# Designing a minibinder against a phosphopantetheinyl transferase

The site on this 4'-phosphopantetheinyl transferase from Nitrospirota posed a mixed chemical problem. Aromatic and aliphatic side chains lay among charged ones, many of them arginines, so a binder had to cover greasy surface without stranding charges away from water.

Target sequence: MIGISTSAIKSLNWKTAKSWTMSGGINKGVAHEDGNLMSSERIRDPNVLIAFQPIERLASATQQDLIHLEPYAVHLWGIELDGPPLCLERCAGWLNEAERQRAARFVRTDLQRLYMLAHGGLRAVLSRYLGVAPNHVAIDRTATGKPFLTKDRQDHPTITFNLSHAHGRALIAVSNGQEVGIDLESVRSEVNASALSERYFSSSEHTAIMQLTQTQRAKRFFRYWVAKEALLKAQGIGLRGLSGCEIFFETDGANPDIHARLGAHFTNPLQVRLLRCETGWEAAVAAPNLDRVKQYGSLME

Starting minibinder, 73 residues: MTYTEDEVERAVDEIESDPGRQFLRLLSVDRLDALIDALEDTEDNTPDPSPEYEEAMERLGRKLREVLAEAER

Modelled complex:
């Protein structure tokens, strides 16, 4: 059995974090002007480099006004999972029992910390759309492990989301009226792109990887991987669907256009888009409709 | 979620191959957690398994927990 015991998590002092409101105030969930989002938040074109804000700057519904999410729009939130100990105490305090048990599976405390920050950050983000405190965001998991919002309130029956976190960063997609998938990876140059693509990707994808120089193969491998993961997560299926997921590059370069051919286990058409990331990272988003993708949060220009 | 005996046996063969071991290290912690949960559900819902099936489930479970304990993410 892996990780910190639940008693250790319970011993954290939740009263030391003043950056998160201790008031019981929950915003009423009403945006007065749909086209006038809160001036403290920035909306950016999806082709702009994905930004990751410090988790200590991430506001919840108890600190800022609610966000309106138009049908089929997709909002992206990048989070740097490096913050003061008070952020960890707050995030850990928002988790439900299942989330705490999953964090405890890690032996390494740094991995437990990152897991708790990522899932607490998710709850803070979702609270902005739901109008409840982060610890009242009702999350369950499907049989394939995809987290989802339970539908016990009609006020927000169509909000969907997906989380990916890797190597100290999290990326969250939130949508309305459609399922969404998101994936984020740190590019690891030591990955055996040749053997993995030969075994798990299509022959076309493997061939495309093998035509690249050794130094370029890892980047291309992770572009395929994040796109496939985003698609699997959007459909809500496990690794059974991997073989039915083939990615084609329409263009090359820093922000290539891609599309997918989907086979077995996919029941709905999906679009997929690579997200523009800084060197060393790759990410993708998938949903039936990606016409309205925007970035949210405190963005460093 | 439960798996058939054939699915478990094929999974064991896969994770004991060199590409399969590398693939497991590629998986997110959420994916590893889901695989462990599915295996535990399978064990709970397979009363009186054959010795081969029981051994395959134990080997798979041991490997998945190993990879999770050593995760670099």
């Amino acid at each position: 059995m892996i990780g910190i015991s639940t008693s250790a998590i319970k011993s954290l002092n939740w009263k030391t974090a003043k950056s998160w409101t201790m008031s019981g105030g929950i915003n009423k969930g009403v945006a007065h002007e749909d086209g006038n989002l809160m001036s403290s938040e920035r909306i950016r074109d999806p082709n702009v480099l994905i930004a990751f804000q410090p988790i200590e700057r991430l506001a919840s519904a108890t600190q800022q006004d609610l966000i309106h999410l138009e049908p089929y729009a997709v909002h992206l939130w990048g989070i740097e999972l490096d913050g003061p100990p008070l952020c960890l105490e707050r995030c850990a305090g928002w988790l439900n029992e299942a989330e705490r048990q999953r964090a405890a599976r890690f032996v390494r405390t740094d991995l437990q910390r990152l897991y708790m920050l990522a899932h607490g950050g998710l709850r803070a983000v979702l609270s902005r759309y739901l109008g409840v405190a982060p610890n009242h965001v009702a999350i369950d998991r499907t049989a394939t492990g995809k987290p989802f919002l339970t539908k016990d309130r009609q006020d927000h029956p169509t909000i969907t989301f997906n989380l990916s976190h890797a190597h100290g960063r999290a990326l969250i997609a939130v949508s309305n009226g459609q399922e969404v998938g998101i994936d984020l990876e740190s590019v690891r140059s030591e990955v055996n792109a040749s053997a993995l693509s030969e075994r798990y990707f299509s022959s076309s994808e493997h061939t495309a990887i093998m035509q690249l120089t050794q130094t370029q193969r890892a980047k291309r491998f992770f572009r395929y991987w994040v796109a496939k993961e985003a698609l699997l997560k959007a459909q809500g299926i496990g690794l059974r669907g991997l073989s039915g997921c083939e990615i084609f590059f329409e263009t090359d370069g820093a922000n290539p256009d891609i599309h997918a051919r989907l086979g077995a286990h996919f029941t709905n058409p999906l679009q997929v888009r690579l997200l523009r990331c800084e060197t060393g990272w790759e990410a993708a988003v998938a949903a039936p409709n990606l016409d309205r993708v925007k970035q949210y949060g405190s963005l460093m220009e | 979620m439960t798996y058939t005996e054939d699915e478990v046996e094929r999974a064991v063969d896969e994770i004991e191959s060199d590409p399969g071991r590398q693939f497991l290290r590629l998986l997110s912690v959420d994916r590893l957690d889901a695989l462990i949960d599915a295996l535990e559900d399978t064990e709970d819902n397979t009363p009186d398994p054959s010795p081969e099936y029981e051994e395959a489930m134990e080997r798979l479970g041991r490997k998945l927990r190993e990879v999770l304990a050593e995760a670099e993410r």

Every structure and outcome here came from a computational prediction of the interface, with nothing measured at the bench.

In the starting model, binder F23, L26 and L27, in and just after helix 2, lay against a hydrophobic patch around target W225. Binder helix 1 offered glutamates to target R199 and R240, while helix 3 ran past target E229 and R105.

## The hydrophobic patch and its charged edge

Trial 1 combined L26->W and R31->F. Binder L26 had nestled against target F221, F222 and W225, while R31, in helix 3, had paired with target E229 and leaned on L239. The variant ranked far lower. The binder moved, its tryptophan reaching toward target R188, E190 and V191 and leaving F221, while the phenylalanine lay against E229 without balancing its charge. Either excess bulk or the lost ion pair could have been responsible.

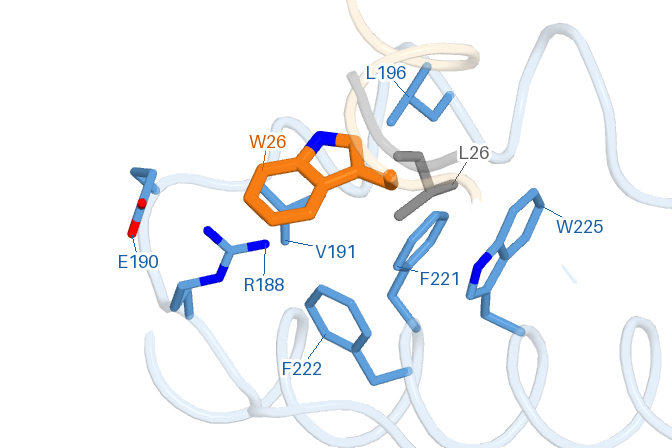
Binder L26->W among target R188, F221, F222 and W225, with the old side chain gray, the new one orange and target residues blue. These views use one predicted model apiece and draw its polar contacts as dashes; the description keeps to bonds found in a majority of the models.

Trial 2 made Y3->K, R31->K and A71->M. In the binder's terminal loops, Y3 had grazed target R240 and A71 had made a backbone hydrogen bond to target R108; R31 had bridged to E229. The predicted effect was strongly negative. K31 kept that bridge but lost target L239, K3 found no lasting partner, and M71 gave up the hydrogen bond. Binder L68 also left target R105 and F106, so the damage may have been spread widely.

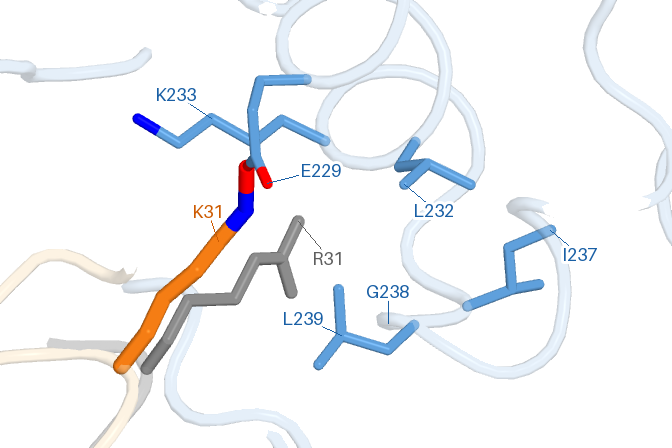
Binder R31->K beside target E229, K233 and L239.

Trial 3 paired R31->N, at the contact with target E229 and L239, with A69->K in helix 4, where the alanine had skimmed target V107. The modelled interface deteriorated. K69 settled against V107, but N31 hardly reached either partner, probably being too short, and binder D37 lost its salt bridge to target R105.

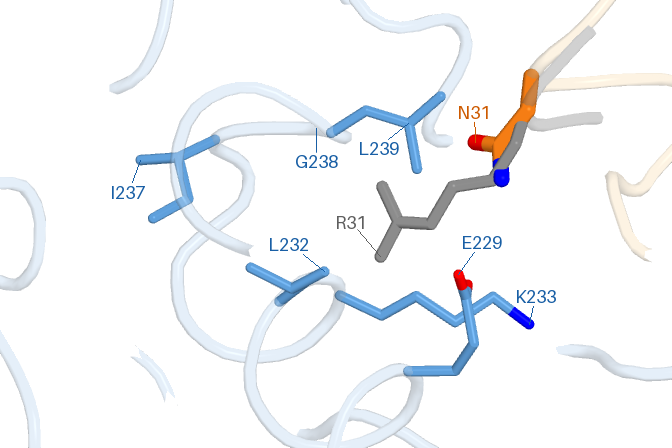
Binder R31->N with target E229, L232 and L239.

Trial 4 introduced Q22->L, L26->E and I36->T. Binder Q22 had rested on target L196, L26 had occupied the aromatic patch, and I36 had brushed target R105. This set was computed to be unfavorable. L22 added target N192 and T36 leaned on R105, while E26 paired with target R188 and abandoned F221 and F222. A carboxylate was plausibly a poor exchange for leucine's nonpolar contacts, although it was not tested alone.

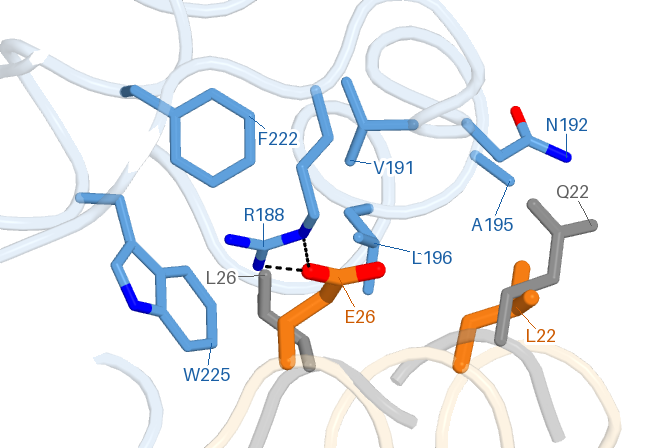
Binder L26->E and Q22->L near target R188, N192, L196 and W225.

## Helices 1 and 2 and the neighboring residues

Trial 5 tried E7->Q and Q22->R. Binder E7 had formed a salt bridge with target R240, and Q22 had touched target L196. The ranking was essentially unchanged. Q7 had no consistent partner, R22 lay along target N192 and L196, and binder E40 picked up target R105. Either the original bridge mattered little or the gains offset its loss. The starting design remained the best design so far.

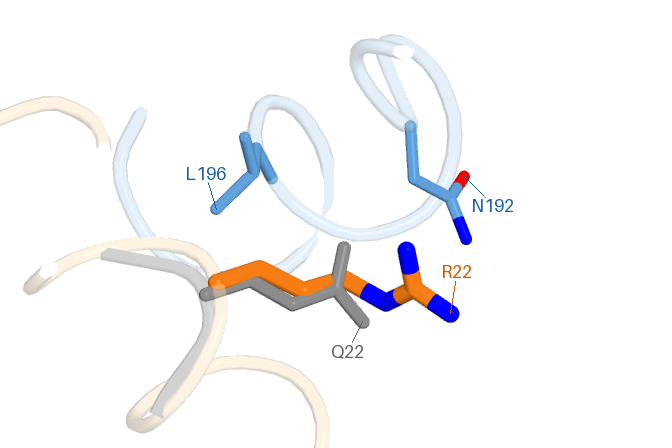
Binder Q22->R next to target N192 and L196.

In trial 6, Q22->T altered the same contact with target L196, and L27->M replaced a loop leucine lying against target W225 and L239. The modelled interface deteriorated sharply. T22 still met L196, but in the repositioned binder M27 only grazed W225 and lost L239. Branched leucine may have fitted this spot better than flexible methionine.

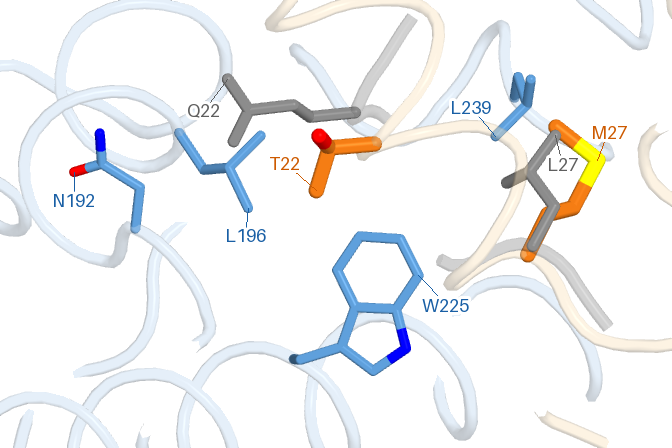
Binder L27->M and Q22->T with target N192, L196, W225 and L239.

Trial 7 brought together Q22->F and R31->V, replacing the binder's partners for target L196 and for target E229 and L239, respectively. The pair was computed to be highly unfavorable. The binder could not be placed reliably, so there were no trustworthy contacts to explain why.

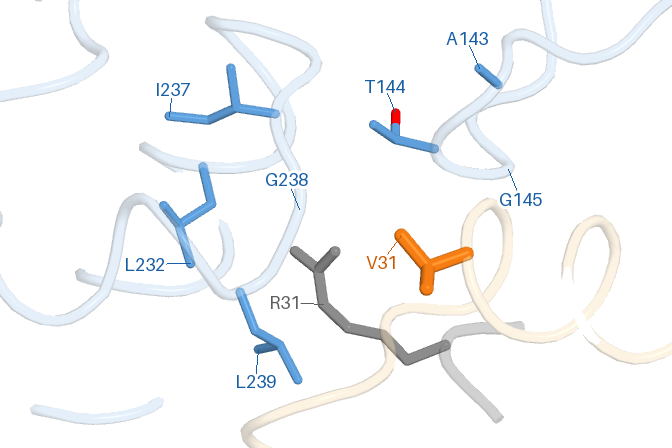
Binder R31->V, with the variant laid onto the earlier design's pose, near target T144, L232 and L239.

Trial 8 made E14->D and L27->Y. Binder E14, in helix 1, had paired with target R199 and hydrogen-bonded to Y200, while L27 had covered target W225 and L239. This design ranked far below the best design so far. Both new residues kept those partners, yet the binder shifted: F23 and R31 lost target L239, which binder L35 now touched. Accommodating a shorter acid and a larger ring may have pulled their neighbors out of register.

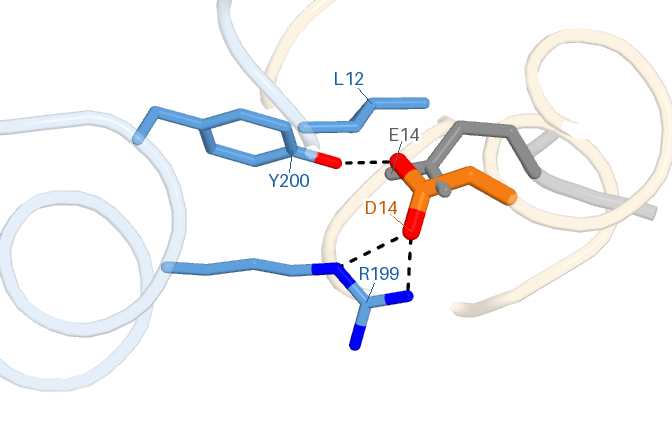
Binder E14->D beside target R199 and Y200.

## The binder's ends and helix 3

Trial 9 combined P19->Y, A69->L and A71->W. Binder P19, in helix 2, had sat against target R199, A69 had lightly touched target V107, and A71 had its backbone hydrogen bond to target R108. The predicted effect was negative. Y19 added target A195 and L69 met V107, but W71 lost the hydrogen bond and only brushed target L111. The added bulk apparently did not repay that loss and the accompanying movement of the binder.

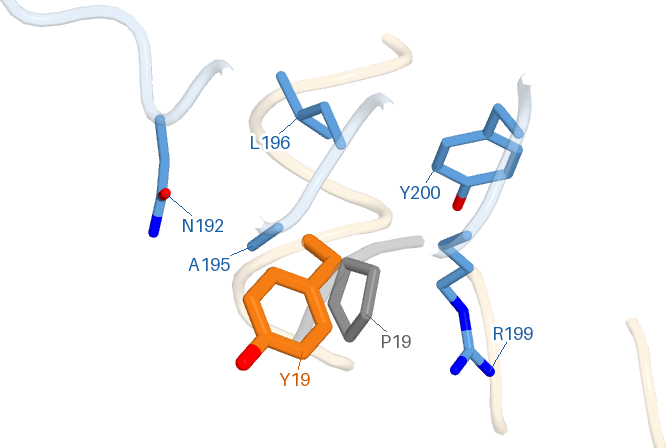
Binder P19->Y near target A195, L196 and R199.

Trial 10 tested Y3->I and I36->F, at positions that had made only glancing contact with target R240 and R105, respectively. The variant ranked lower. F36 reached target I2 and I9, I3 skimmed target K15, and binder L68 came away from target R105 and F106. The new ring may have gained its contacts at the expense of helix 4.

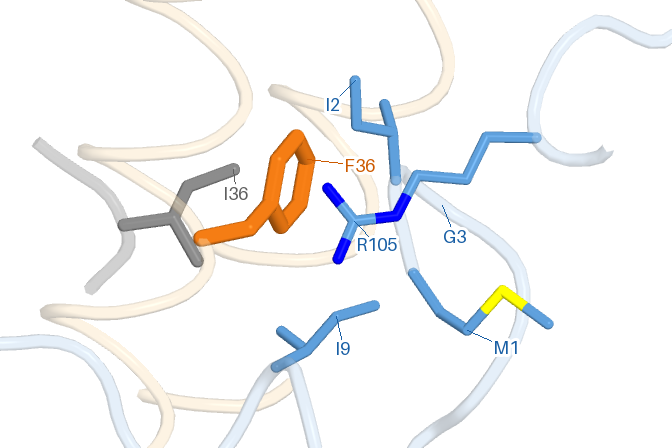
Binder I36->F with target I2, I9 and R105.

Trial 11 made R31->Y and A34->D, both in helix 3. Binder R31 had engaged target E229 and L239, whereas A34 had scarcely reached target T144 and G145. The modelled interface improved, and this became the best design so far. D34 formed salt bridges with target R102 and R141, and binder D30 gained a backbone hydrogen bond to R102. Y31 kept L239 but had no bridge to E229. Placing an acid by two arginines seemed the likelier source of the gain, though neither replacement was tried alone.

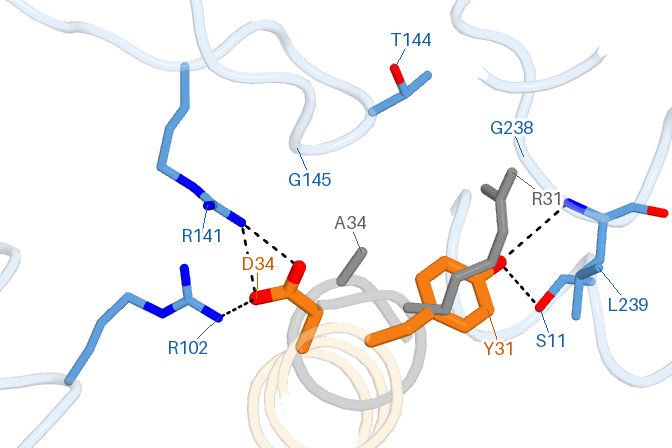
Binder R31->Y and A34->D among target R102, R141 and L239.

Trial 12 added A11->L, A69->G and E72->Q to that design. There, binder A11 had grazed target N13, A69 had made a backbone hydrogen bond to target R108, and E72 had lain against target A166 and H167, hydrogen-bonding to the latter's backbone. The predicted effect was large and negative. None of the new residues held a stable contact, and binder D33 lost target F106. Glycine may have loosened the end of helix 4, and glutamine is generally a weaker hydrogen-bond acceptor than glutamate.

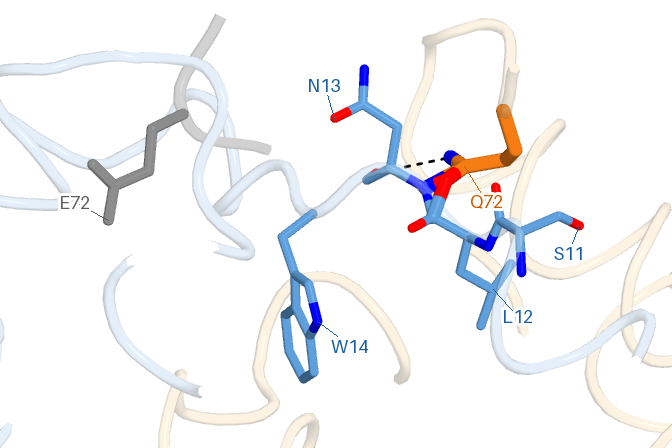
Binder E72->Q, with the old binder laid onto the new pose, near target S11, L12, N13 and W14.

Trial 13 made Y3->F, P19->V and Y31->R, retaining D34. Binder Y3 had hydrogen-bonded to the backbone of target T6 and rested on target K10, P19 had touched target R199, and Y31 had touched target L239. The combination was computed to be favorable and was carried forward as the best design so far. V19 spread across target A195, L196 and R199, R31 recovered target E229, and F3 merely brushed target I2. Binder E7 also paired with target R240, and D37 with target R102. Broader nonpolar contact and better charge pairing could both have contributed.

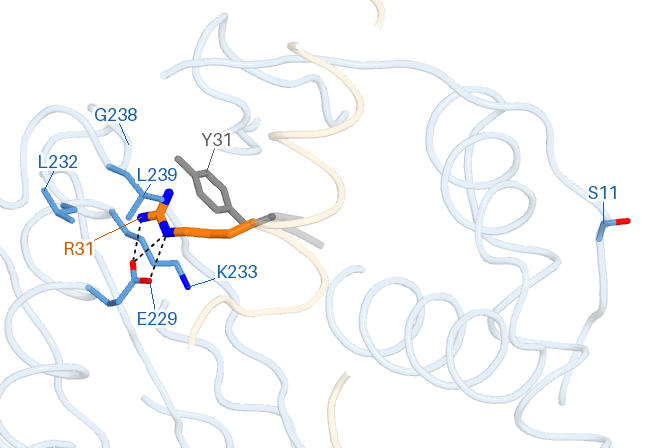
Binder Y31->R beside target E229, K233 and L239.

Trial 14 applied R31->K and I36->W. Binder R31 had again held target E229 and L239, and I36 had lain just within reach of target R105. The result ranked far lower. The binder shifted, with W36 against target W14 and R105, while K31 kept the salt bridge but lost L239, as in trial 2. Charge alone may not have substituted for arginine's reach, although the bulky tryptophan could equally have been at fault.

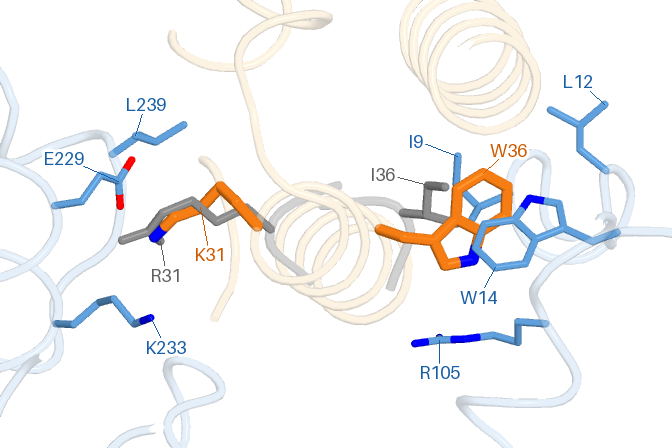
Binder R31->K and I36->W with target W14, R105, E229 and L239.

## The whole interface

The best design overall came from trial 13. It carried Y3->F, P19->V and A34->D, and its confidently predicted interface ranked far higher than the starting one.

Final sequence: MTFTEDEVERAVDEIESDVGRQFLRLLSVDRLDDLIDALEDTEDNTPDPSPEYEEAMERLGRKLREVLAEAER

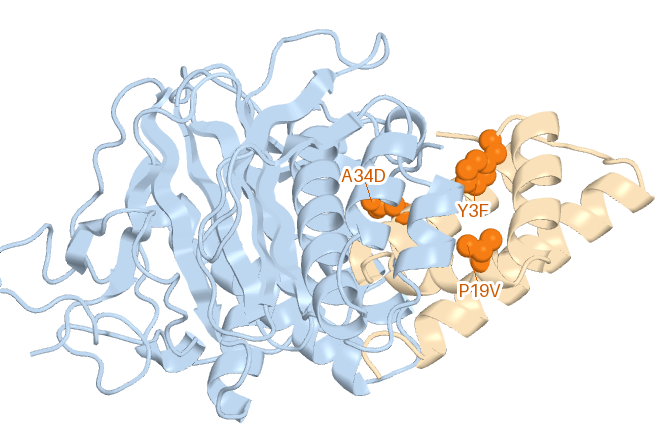
The final complex, with the target pale blue, the binder pale orange and the side chains that differ from the start as orange spheres.

The predictions favored a hydrophobic center of binder F23, L26 and L27 around target W225, with a compact nonpolar residue at 19 beside target A195 and L196. Around it they favored acids facing the target's arginines: binder D33, D34 and D37 toward the cluster of R102, R105 and R141, and E14 toward R199 and Y200. At binder position 31, arginine served both target E229 and L239, though tyrosine was tolerated alongside D34. At the binder's tail, they favored keeping A69 and A71 by target R108 and E72 by target H167.

Designs ranked lower when they carried bulk or charge at binder position 26, methionine or tyrosine at 27, lysine, phenylalanine or a short side chain at 31, a large ring at 36, or an altered tail. Because replacements always came in groups, these warnings applied most firmly to the combinations tried.